# Shaping a nanobody against a bacterial PH domain-containing protein

Our target was a protein from Gammaproteobacteria, annotated as PH domain-containing, and the sequence used may represent just one domain.

Target sequence: MKLRWSDRSTDDLAEIYWYIARNNPQNAKQWVDKLRKRARDAAHSALIGRIVPELGQADIREVFVEHYRIVYRVEDDGISVLTVFEGHRVLKL

Starting nanobody: QVQLVESGGGLVQPGGSLRLSCAASGFAFSKYPMTWVRQAPGKGPEWIAVILRYGSAIRTDSTKGRFTISRDNAKNTLYLQMTSLKPEDTALYYCAKLDFGEEFLFIDYRGPGTQVTVSS

The two are predicted to dock like this:
Amino acid sequence: MKLRWSDRSTDDLAEIYWYIARNNPQNAKQWVDKLRKRARDAAHSALIGRIVPELGQADIREVFVEHYRIVYRVEDDGISVLTVFEGHRVLKL
Amino acid sequence: QVQLVESGGGLVQPGGSLRLSCAASGFAFSKYPMTWVRQAPGKGPEWIAVILRYGSAIRTDSTKGRFTISRDNAKNTLYLQMTSLKPEDTALYYCAKLDFGEEFLFIDYRGPGTQVTVSS
Repeated sequence: MKLRWSDRSTDDLAEIYWYIARNNPQNAKQWVDKLRKRARDAAHSALIGRIVPELGQADIREVFVEHYRIVYRVEDDGISVLTVFEGHRVLKL
Repeated sequence: QVQLVESGGGLVQPGGSLRLSCAASGFAFSKYPMTWVRQAPGKGPEWIAVILRYGSAIRTDSTKGRFTISRDNAKNTLYLQMTSLKPEDTALYYCAKLDFGEEFLFIDYRGPGTQVTVSS
């Protein structure tokens, strides 16, 4: 199993962390840890995520933590996380 | 051989402004997020602002929007524009190169800092 984070997705996690940490640093860490754990779980069973409806491509899937979307590409032995963002925002790859 | 060298600190009156600079060398500056951190005597470090390589700049609420982080990748330089300075802003200000590891964002390298003193 491989879990890779694109440059964009690592910046997305940092942005989520720092936005929450402005008011609640402990909560920010807990949220980022939840997102990372969800991505690790998806890497073990990459097809459990739904096909991203905006794209309709079988190898681009997503899983969720509450209102956050974790969008990833399915690879031979794992996943590559492409972006992480709040679900009310427009998906941009 | 990473080096970060801060400048622009000094003594300033309440209400004044300062622009801190951080000259970076020894790494591909534009590929890393950067941050400003301050440390007042007898206190722990406090993150002021971060600027992401692909995202936006994010500021701590504690400075109430008075401080703005920016970068000039052509000059390998990070900036902190400080306005409406207060005595509580007195601290050593240093810049840091961040990296993203498996467990957490962390300071990879930091500079020695530049002193900002806000006093009448």

The site lay on the target's helices. It combined an acidic stretch (Asp7, Asp11, Asp12, Glu15), a hydrophobic patch (Leu13, Ala14, Tyr17, Trp18, Tyr19) and a neighboring surface bearing Lys29, Val32, Asp33 and Arg36.

Every structure here was predicted, and every judgment about binding was drawn from those predictions without measurement. Each variant was built on the best design so far, the working design, and compared with it. Residues are numbered sequentially along each chain, without an antibody numbering scheme.

## Leu52→His + Tyr54→Asn + Ile58→Leu

We began in CDR2, where Leu52→His + Tyr54→Asn + Ile58→Leu was predicted to impair binding. Leu52 had rested against the target's Asp11, Ala14 and Glu15, Tyr54 against its Arg8, and Ile58 against its Glu15, Trp18 and Arg22. The variant could not be placed reliably, so its contacts were unknown, and we kept the starting sequence.

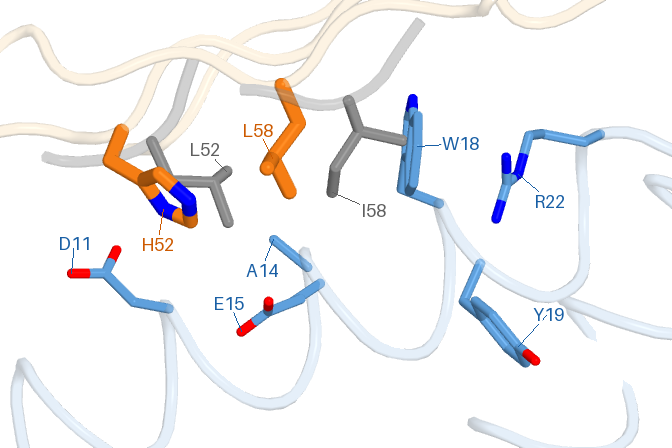
Ile58→Leu and Leu52→His near target Asp11, Glu15 and Trp18, with old side chains gray, new ones orange and target residues blue. Here and below, any dashes link polar atoms that lie close in one sampled model; the text follows the consensus of the predictions, so the two can differ.

## Arg53→Glu + Ile58→Tyr + Arg59→Glu

The calculation disfavored Arg53→Glu + Ile58→Tyr + Arg59→Glu. The binder's Arg53 had formed salt bridges with target Asp7 and Asp11, while its Arg59 only grazed target Arg22. Bringing glutamate toward two aspartates may have caused repulsion, but with three mutations and no dependable model, the cause remained open.

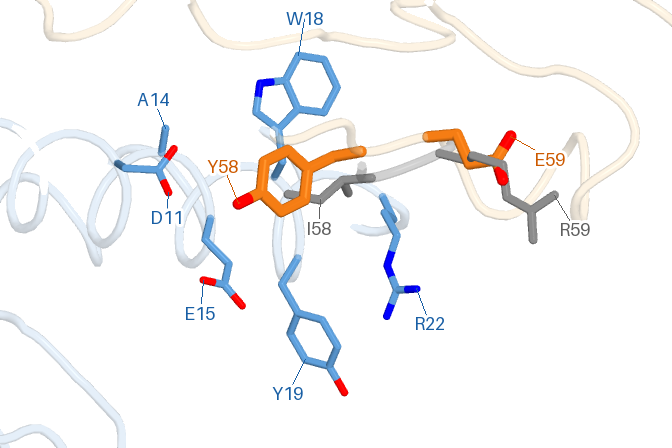
Ile58→Tyr and Arg59→Glu with target Glu15, Trp18 and Arg22.

## Ser56→Arg

Ser56→Arg left predicted binding about the same and was not retained. Where serine had only brushed target Glu15, arginine formed salt bridges with both Glu15 and Asp12. It also approached the target's Arg8 and Arg89, so repulsion may have offset the attraction.

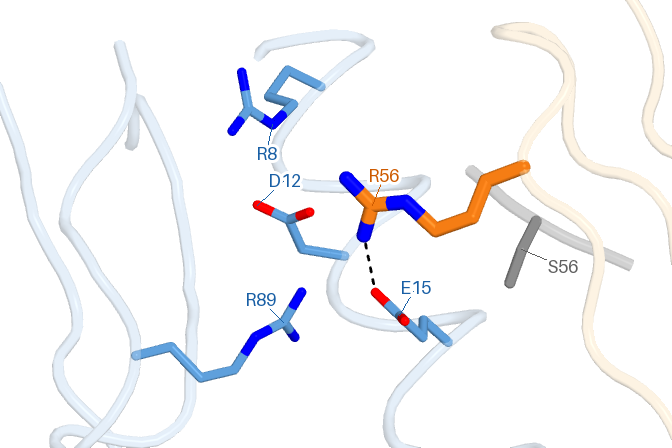
Ser56→Arg among target Arg8, Asp12, Glu15 and Arg89.

## Leu52→His + Tyr54→Met + Gly55→Asn

Leu52→His + Tyr54→Met + Gly55→Asn was computed to be unfavorable. Gly55 had made no lasting contact, but Leu52 and Tyr54 had both engaged target Asp11, and no trustworthy arrangement emerged without them. Both variants containing His52 also replaced Tyr54, so the two effects could not be separated.

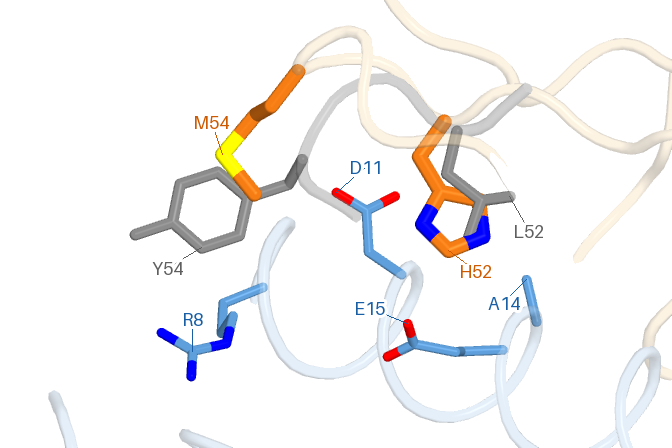
Leu52→His and Tyr54→Met beside target Arg8, Asp11, Ala14 and Glu15.

## Arg53→Ile + Gly55→Lys + Phe104→Asp

With Arg53→Ile + Gly55→Lys + Phe104→Asp, the modelled interface improved, giving us a new working design. Ile53 gave up arginine's salt bridges but lay against target Asp7, Thr10 and Asp11, with a backbone hydrogen bond to Asp11. Lys55 formed salt bridges with target Asp12 and Glu15, while Asp104 in CDR3 lost phenylalanine's contact with target Tyr17.

The nanobody also shifted, bringing its Pro33 onto target Thr10 and Ala14. Better fit and relocated positive charge could both have contributed.

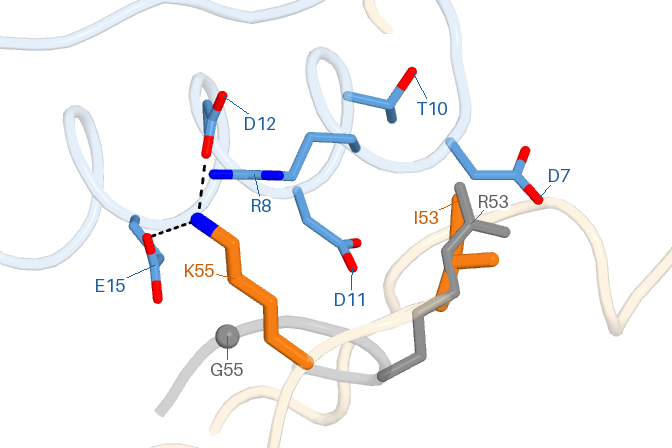
Arg53→Ile and Gly55→Lys with target Asp7, Thr10, Asp11, Asp12 and Glu15.

## Ile53→Asn + Phe100→His + Phe106→Trp

Ile53→Asn + Phe100→His + Phe106→Trp was predicted to diminish binding sharply. In CDR3, Phe100 had covered the target's Leu13, Ala14, Val32 and Arg36, and Phe106 its Tyr17 and Lys29. Making two hydrophobic side chains polar while enlarging a third plausibly disrupted packing, although the model was too uncertain to show how.

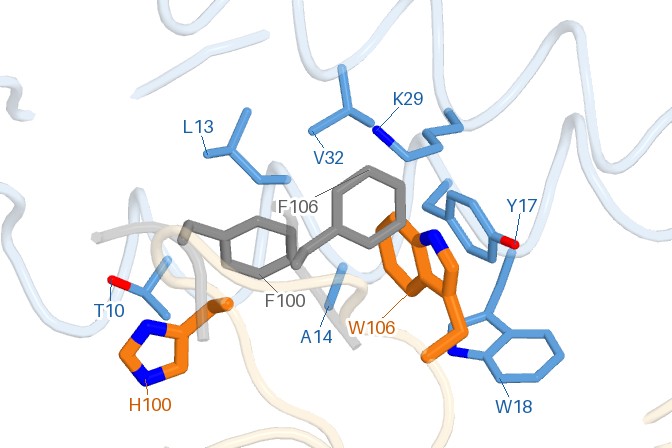
Phe100→His and Phe106→Trp near target Leu13, Ala14, Tyr17, Lys29 and Val32.

## Lys31→Glu + Leu98→Asp + Glu103→Arg

The modelled interface deteriorated with Lys31→Glu + Leu98→Asp + Glu103→Arg. The original residues had lightly touched target Asp7, Ala14 and Arg36, respectively, and none of the replacements held a contact. Each arguably suited its neighbor less well: acid near acid, charge near a methyl group, and arginine near arginine.

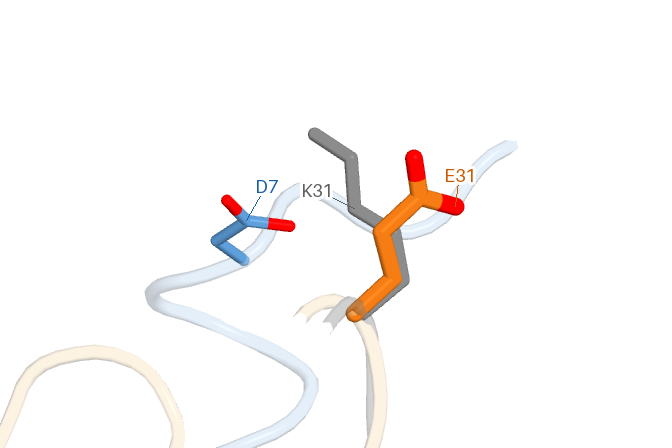
Lys31→Glu beside target Asp7.

## Gly101→Glu

Gly101→Glu was computed to be roughly neutral, so glycine stayed. A backbone hydrogen bond to target Arg36 gave way to packing against target Trp5 and a hydrogen bond to its backbone, apparently an even exchange.

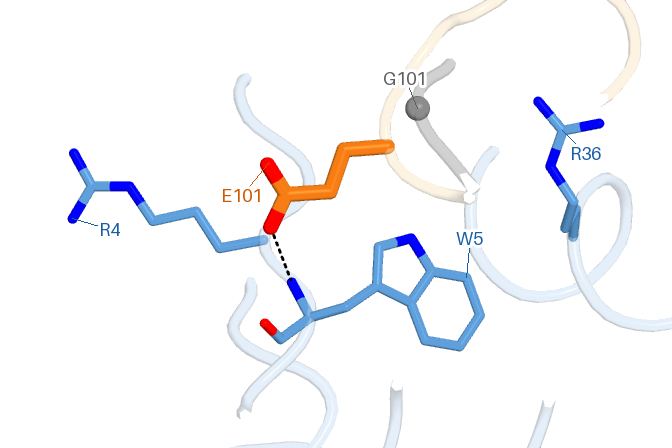
Gly101→Glu with target Arg4, Trp5 and Arg36.

## Tyr54→Leu + Ser56→Arg + Phe100→Leu

Tyr54→Leu + Ser56→Arg + Phe100→Leu was predicted to boost binding, and all three mutations were carried forward. Leu54 preserved the backbone hydrogen bond to target Asp11 and touched Asp7 as well as Arg8. Arg56 paired with target Glu15, and the smaller Leu100 kept target Leu13 and Ala14 while releasing Val32 and Arg36. Since Arg56 alone had been neutral earlier, the gain probably depended on the leucines or the changed surroundings.

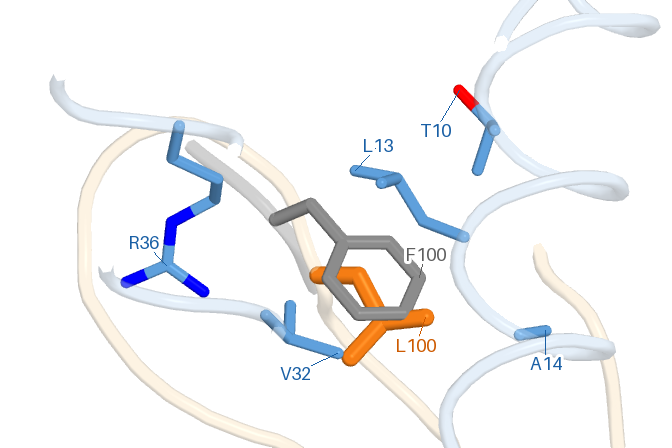
Phe100→Leu near target Leu13, Ala14, Val32 and Arg36.

## Ile53→Lys

Ile53→Lys was disfavored by the calculation. Lysine gained a salt bridge to target Asp7 and a hydrogen bond to Thr10, but no longer packed against that threonine, and the binder's Pro33 lost its packing too. A snug, branched side chain seemed to matter more here than complementary charge.

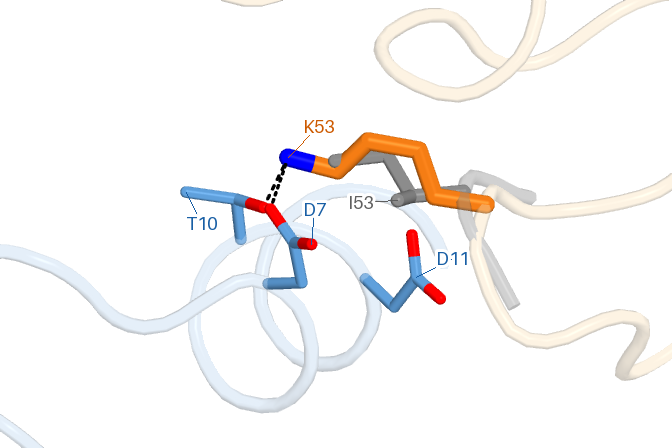
Ile53→Lys with target Asp7, Thr10 and Asp11.

## Ile58→Leu

On its own, Ile58→Leu was predicted to improve binding, and it joined the working design. Both isomers lay against target Glu15 and Trp18, so the contacts did not explain the gain. This mutation had also appeared in our first variant, a reminder that a disfavored combination does not condemn every member.

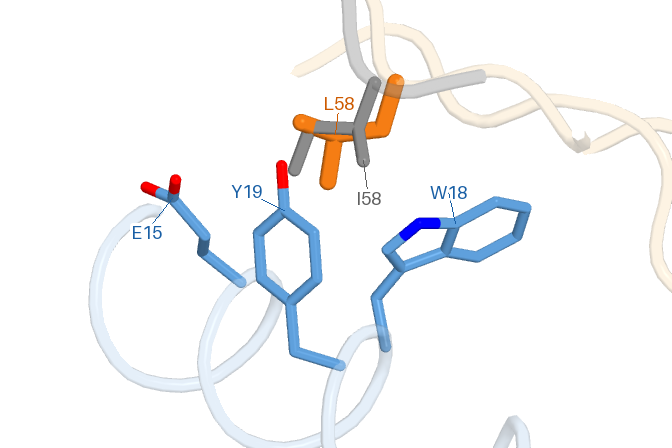
Ile58→Leu beside target Glu15, Trp18 and Tyr19.

## Glu102→Gly

Predicted binding hardly moved with Glu102→Gly, and glutamate was kept. This CDR3 residue bonded to target Arg36 through its backbone, which glycine did as well, suggesting that the acidic side chain contributed little.

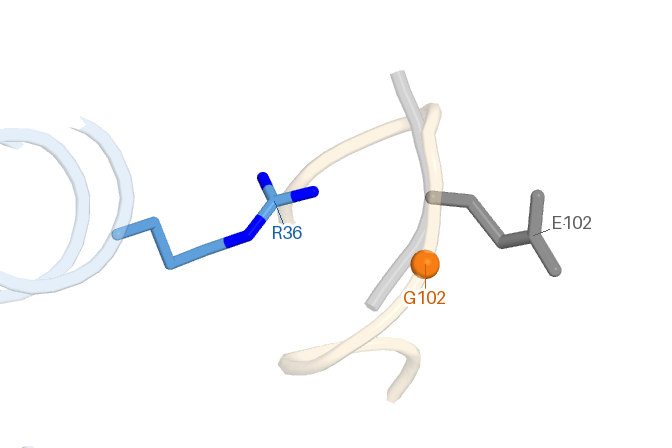
Glu102→Gly beside target Arg36.

## Pro33→Ser

In CDR1, Pro33→Ser was predicted to impair binding. The proline ring had sat against target Thr10 and Ala14, whereas serine only skimmed Asp11 and Ala14. Losing that small nonpolar contact was a likely cause.

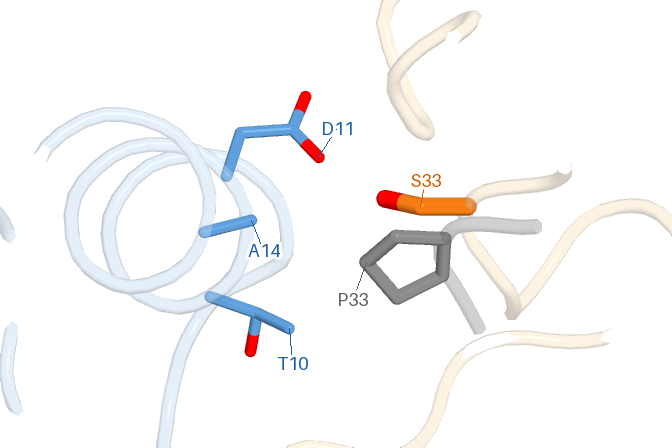
Pro33→Ser with target Thr10, Asp11 and Ala14.

## Pro33→Arg

Pro33→Arg was computed to be unfavorable too. Arginine made hydrogen bonds to target Thr10 and a salt bridge to Asp11, but other contacts disappeared: binder Lys31 with target Asp7, binder Trp47 with target Tyr17, and binder Ile53 with target Thr10. Accommodating the long side chain may have cost more than its new bonds returned.

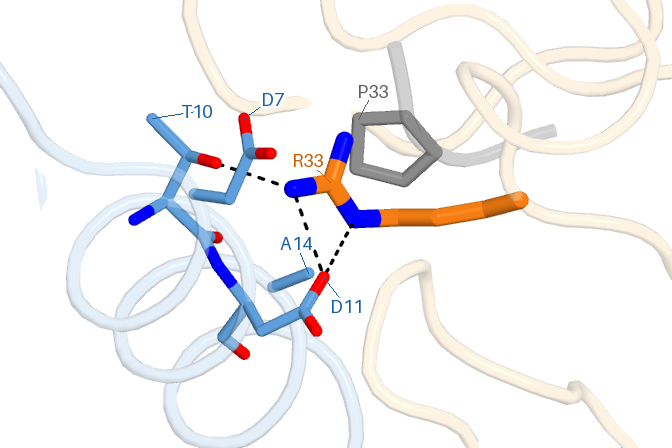
Pro33→Arg with target Asp7, Thr10, Asp11 and Ala14.

## Phe106→Tyr

The calculation was essentially indifferent to Phe106→Tyr, and phenylalanine remained. Tyrosine held on to target Tyr17 but lost Lys29 and Val32, suggesting that those two contacts were dispensable at this position.

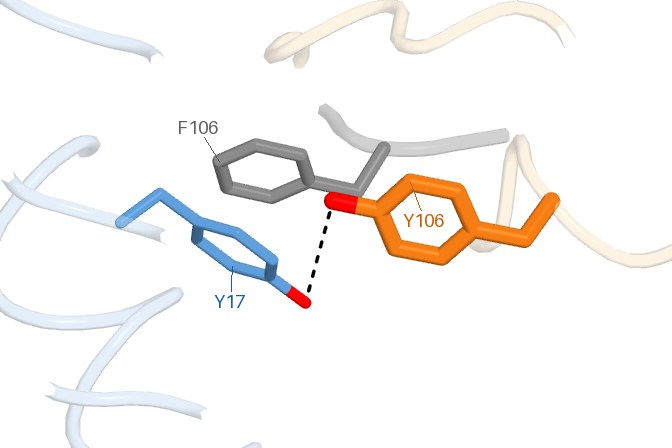
Phe106→Tyr near target Tyr17, with the old binder overlaid on the new pose.

## Leu54→Tyr + Arg56→Met + Arg59→Met

Leu54→Tyr + Arg56→Met + Arg59→Met was predicted to diminish binding. Binder positions 54 and 59 kept the same contacts, while Met56 touched target Glu15 without being able to form arginine's salt bridge. That loss offered the most visible explanation, although this variant did not isolate it.

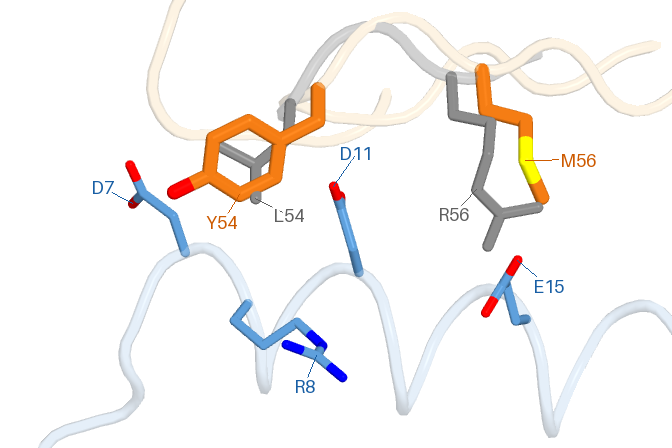
Leu54→Tyr and Arg56→Met with target Asp7, Arg8, Asp11 and Glu15.

## Pro33→Met + Leu58→Pro + Glu102→Gly

With Pro33→Met + Leu58→Pro + Glu102→Gly, the modelled interface deteriorated severely. Met33 kept target Ala14 but lost Thr10, and Pro58 scarcely reached target Glu15 and Trp18. Proline may also have strained the backbone there. A new salt bridge from binder Asp104 to target Lys29 did not compensate. Because Glu102→Gly alone had been neutral, suspicion fell on the other two mutations.

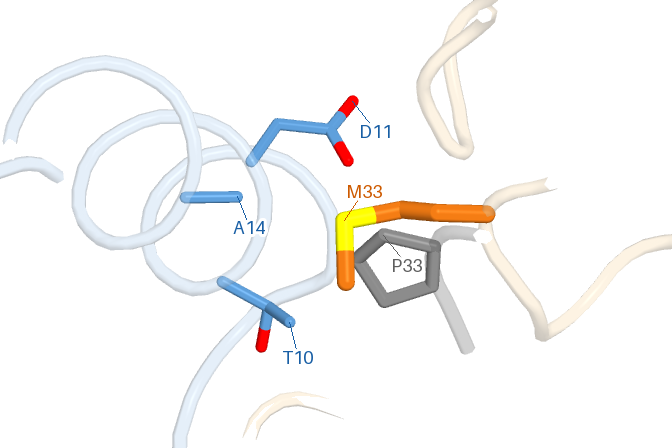
Pro33→Met near target Thr10, Asp11 and Ala14.

## Gly101→Ala + Glu103→Gly + Asp104→Ile

The calculation favored Gly101→Ala + Glu103→Gly + Asp104→Ile, which became the working design. These CDR3 positions had made little contact before. Now Ile104 nestled against target Tyr17 and Lys29, and the Gly103 backbone formed a hydrogen bond to target Asp33, while Ala101 had no steady partner.

The nanobody shifted as well. Its Leu58 reached target Tyr19 and its Leu105 reached target Ala14, while its Pro33 lost its packing. Restoring a hydrophobic residue at 104 plausibly helped, but the credit belonged to the set.

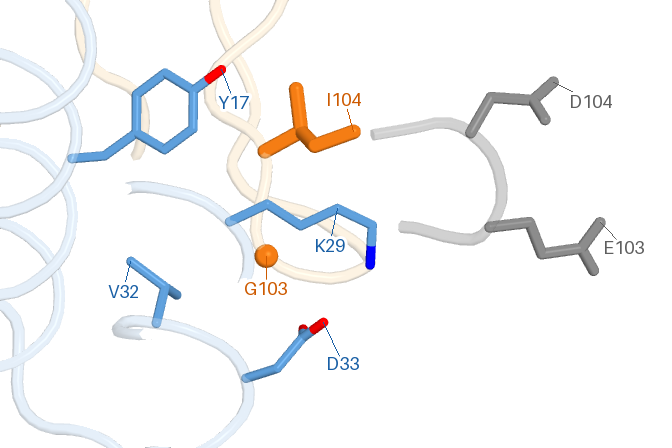
Glu103→Gly and Asp104→Ile near target Tyr17, Lys29, Val32 and Asp33, with the old binder overlaid on the new pose.

## Lys55→Gly

Lys55→Gly made no appreciable difference to predicted binding, so lysine stayed. Although Lys55 had formed salt bridges when introduced, it no longer engaged the target steadily, and neither did glycine.

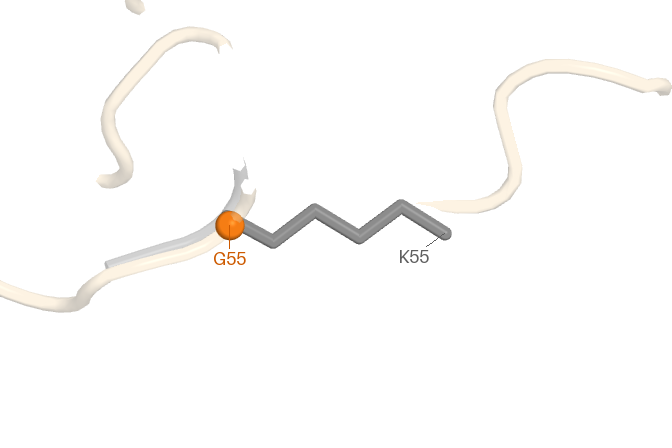
Lys55→Gly, with no target residue close enough to draw.

## What this target wants from a binder

The best design overall emerged from Gly101→Ala + Glu103→Gly + Asp104→Ile and also carried Arg53→Ile + Tyr54→Leu + Gly55→Lys + Ser56→Arg + Ile58→Leu + Phe100→Leu. It was predicted to bind far better than the starting nanobody, with a confidently modelled interface.

Final sequence: QVQLVESGGGLVQPGGSLRLSCAASGFAFSKYPMTWVRQAPGKGPEWIAVILILKRALRTDSTKGRFTISRDNAKNTLYLQMTSLKPEDTALYYCAKLDLAEGILFIDYRGPGTQVTVSS

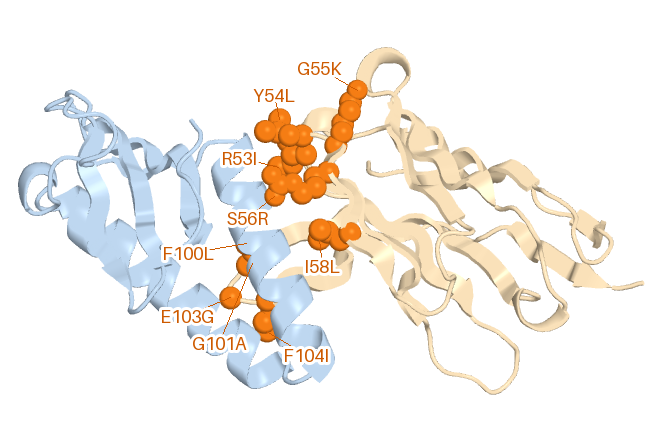
The final complex, with the target pale blue, the binder pale orange and side chains that differ from the start as orange spheres.

Along the target's acidic stretch, the predictions favored aliphatic side chains at binder positions 52 to 54, with the backbones of Ile53 and Leu54 hydrogen-bonding to target Asp11. Positive charge sat on the flanks, where binder Lys31 met target Asp7 and binder Arg56 met target Glu15.

Over the hydrophobic patch, they favored nonpolar cover. The binder's Trp47, Val50 and Leu58, joined by Thr60, gathered around target Trp18, while its Leu100, Ile104 and Leu105 covered target Leu13, Ala14 and Tyr17. Binder positions 102 and 103 supplied backbone hydrogen bonds to target Lys29 and Asp33.

The predictions argued against lysine in place of the binder's Ile53, and against replacing its Pro33, at least while that ring touched the target. They also disfavored combinations that put polar residues at binder positions 52 or 100, placed proline at 58, or brought acidic side chains toward target Asp7 and Asp11. An added salt bridge was never enough in a single mutation, so the predictions favored preserving close packing over simply matching charges.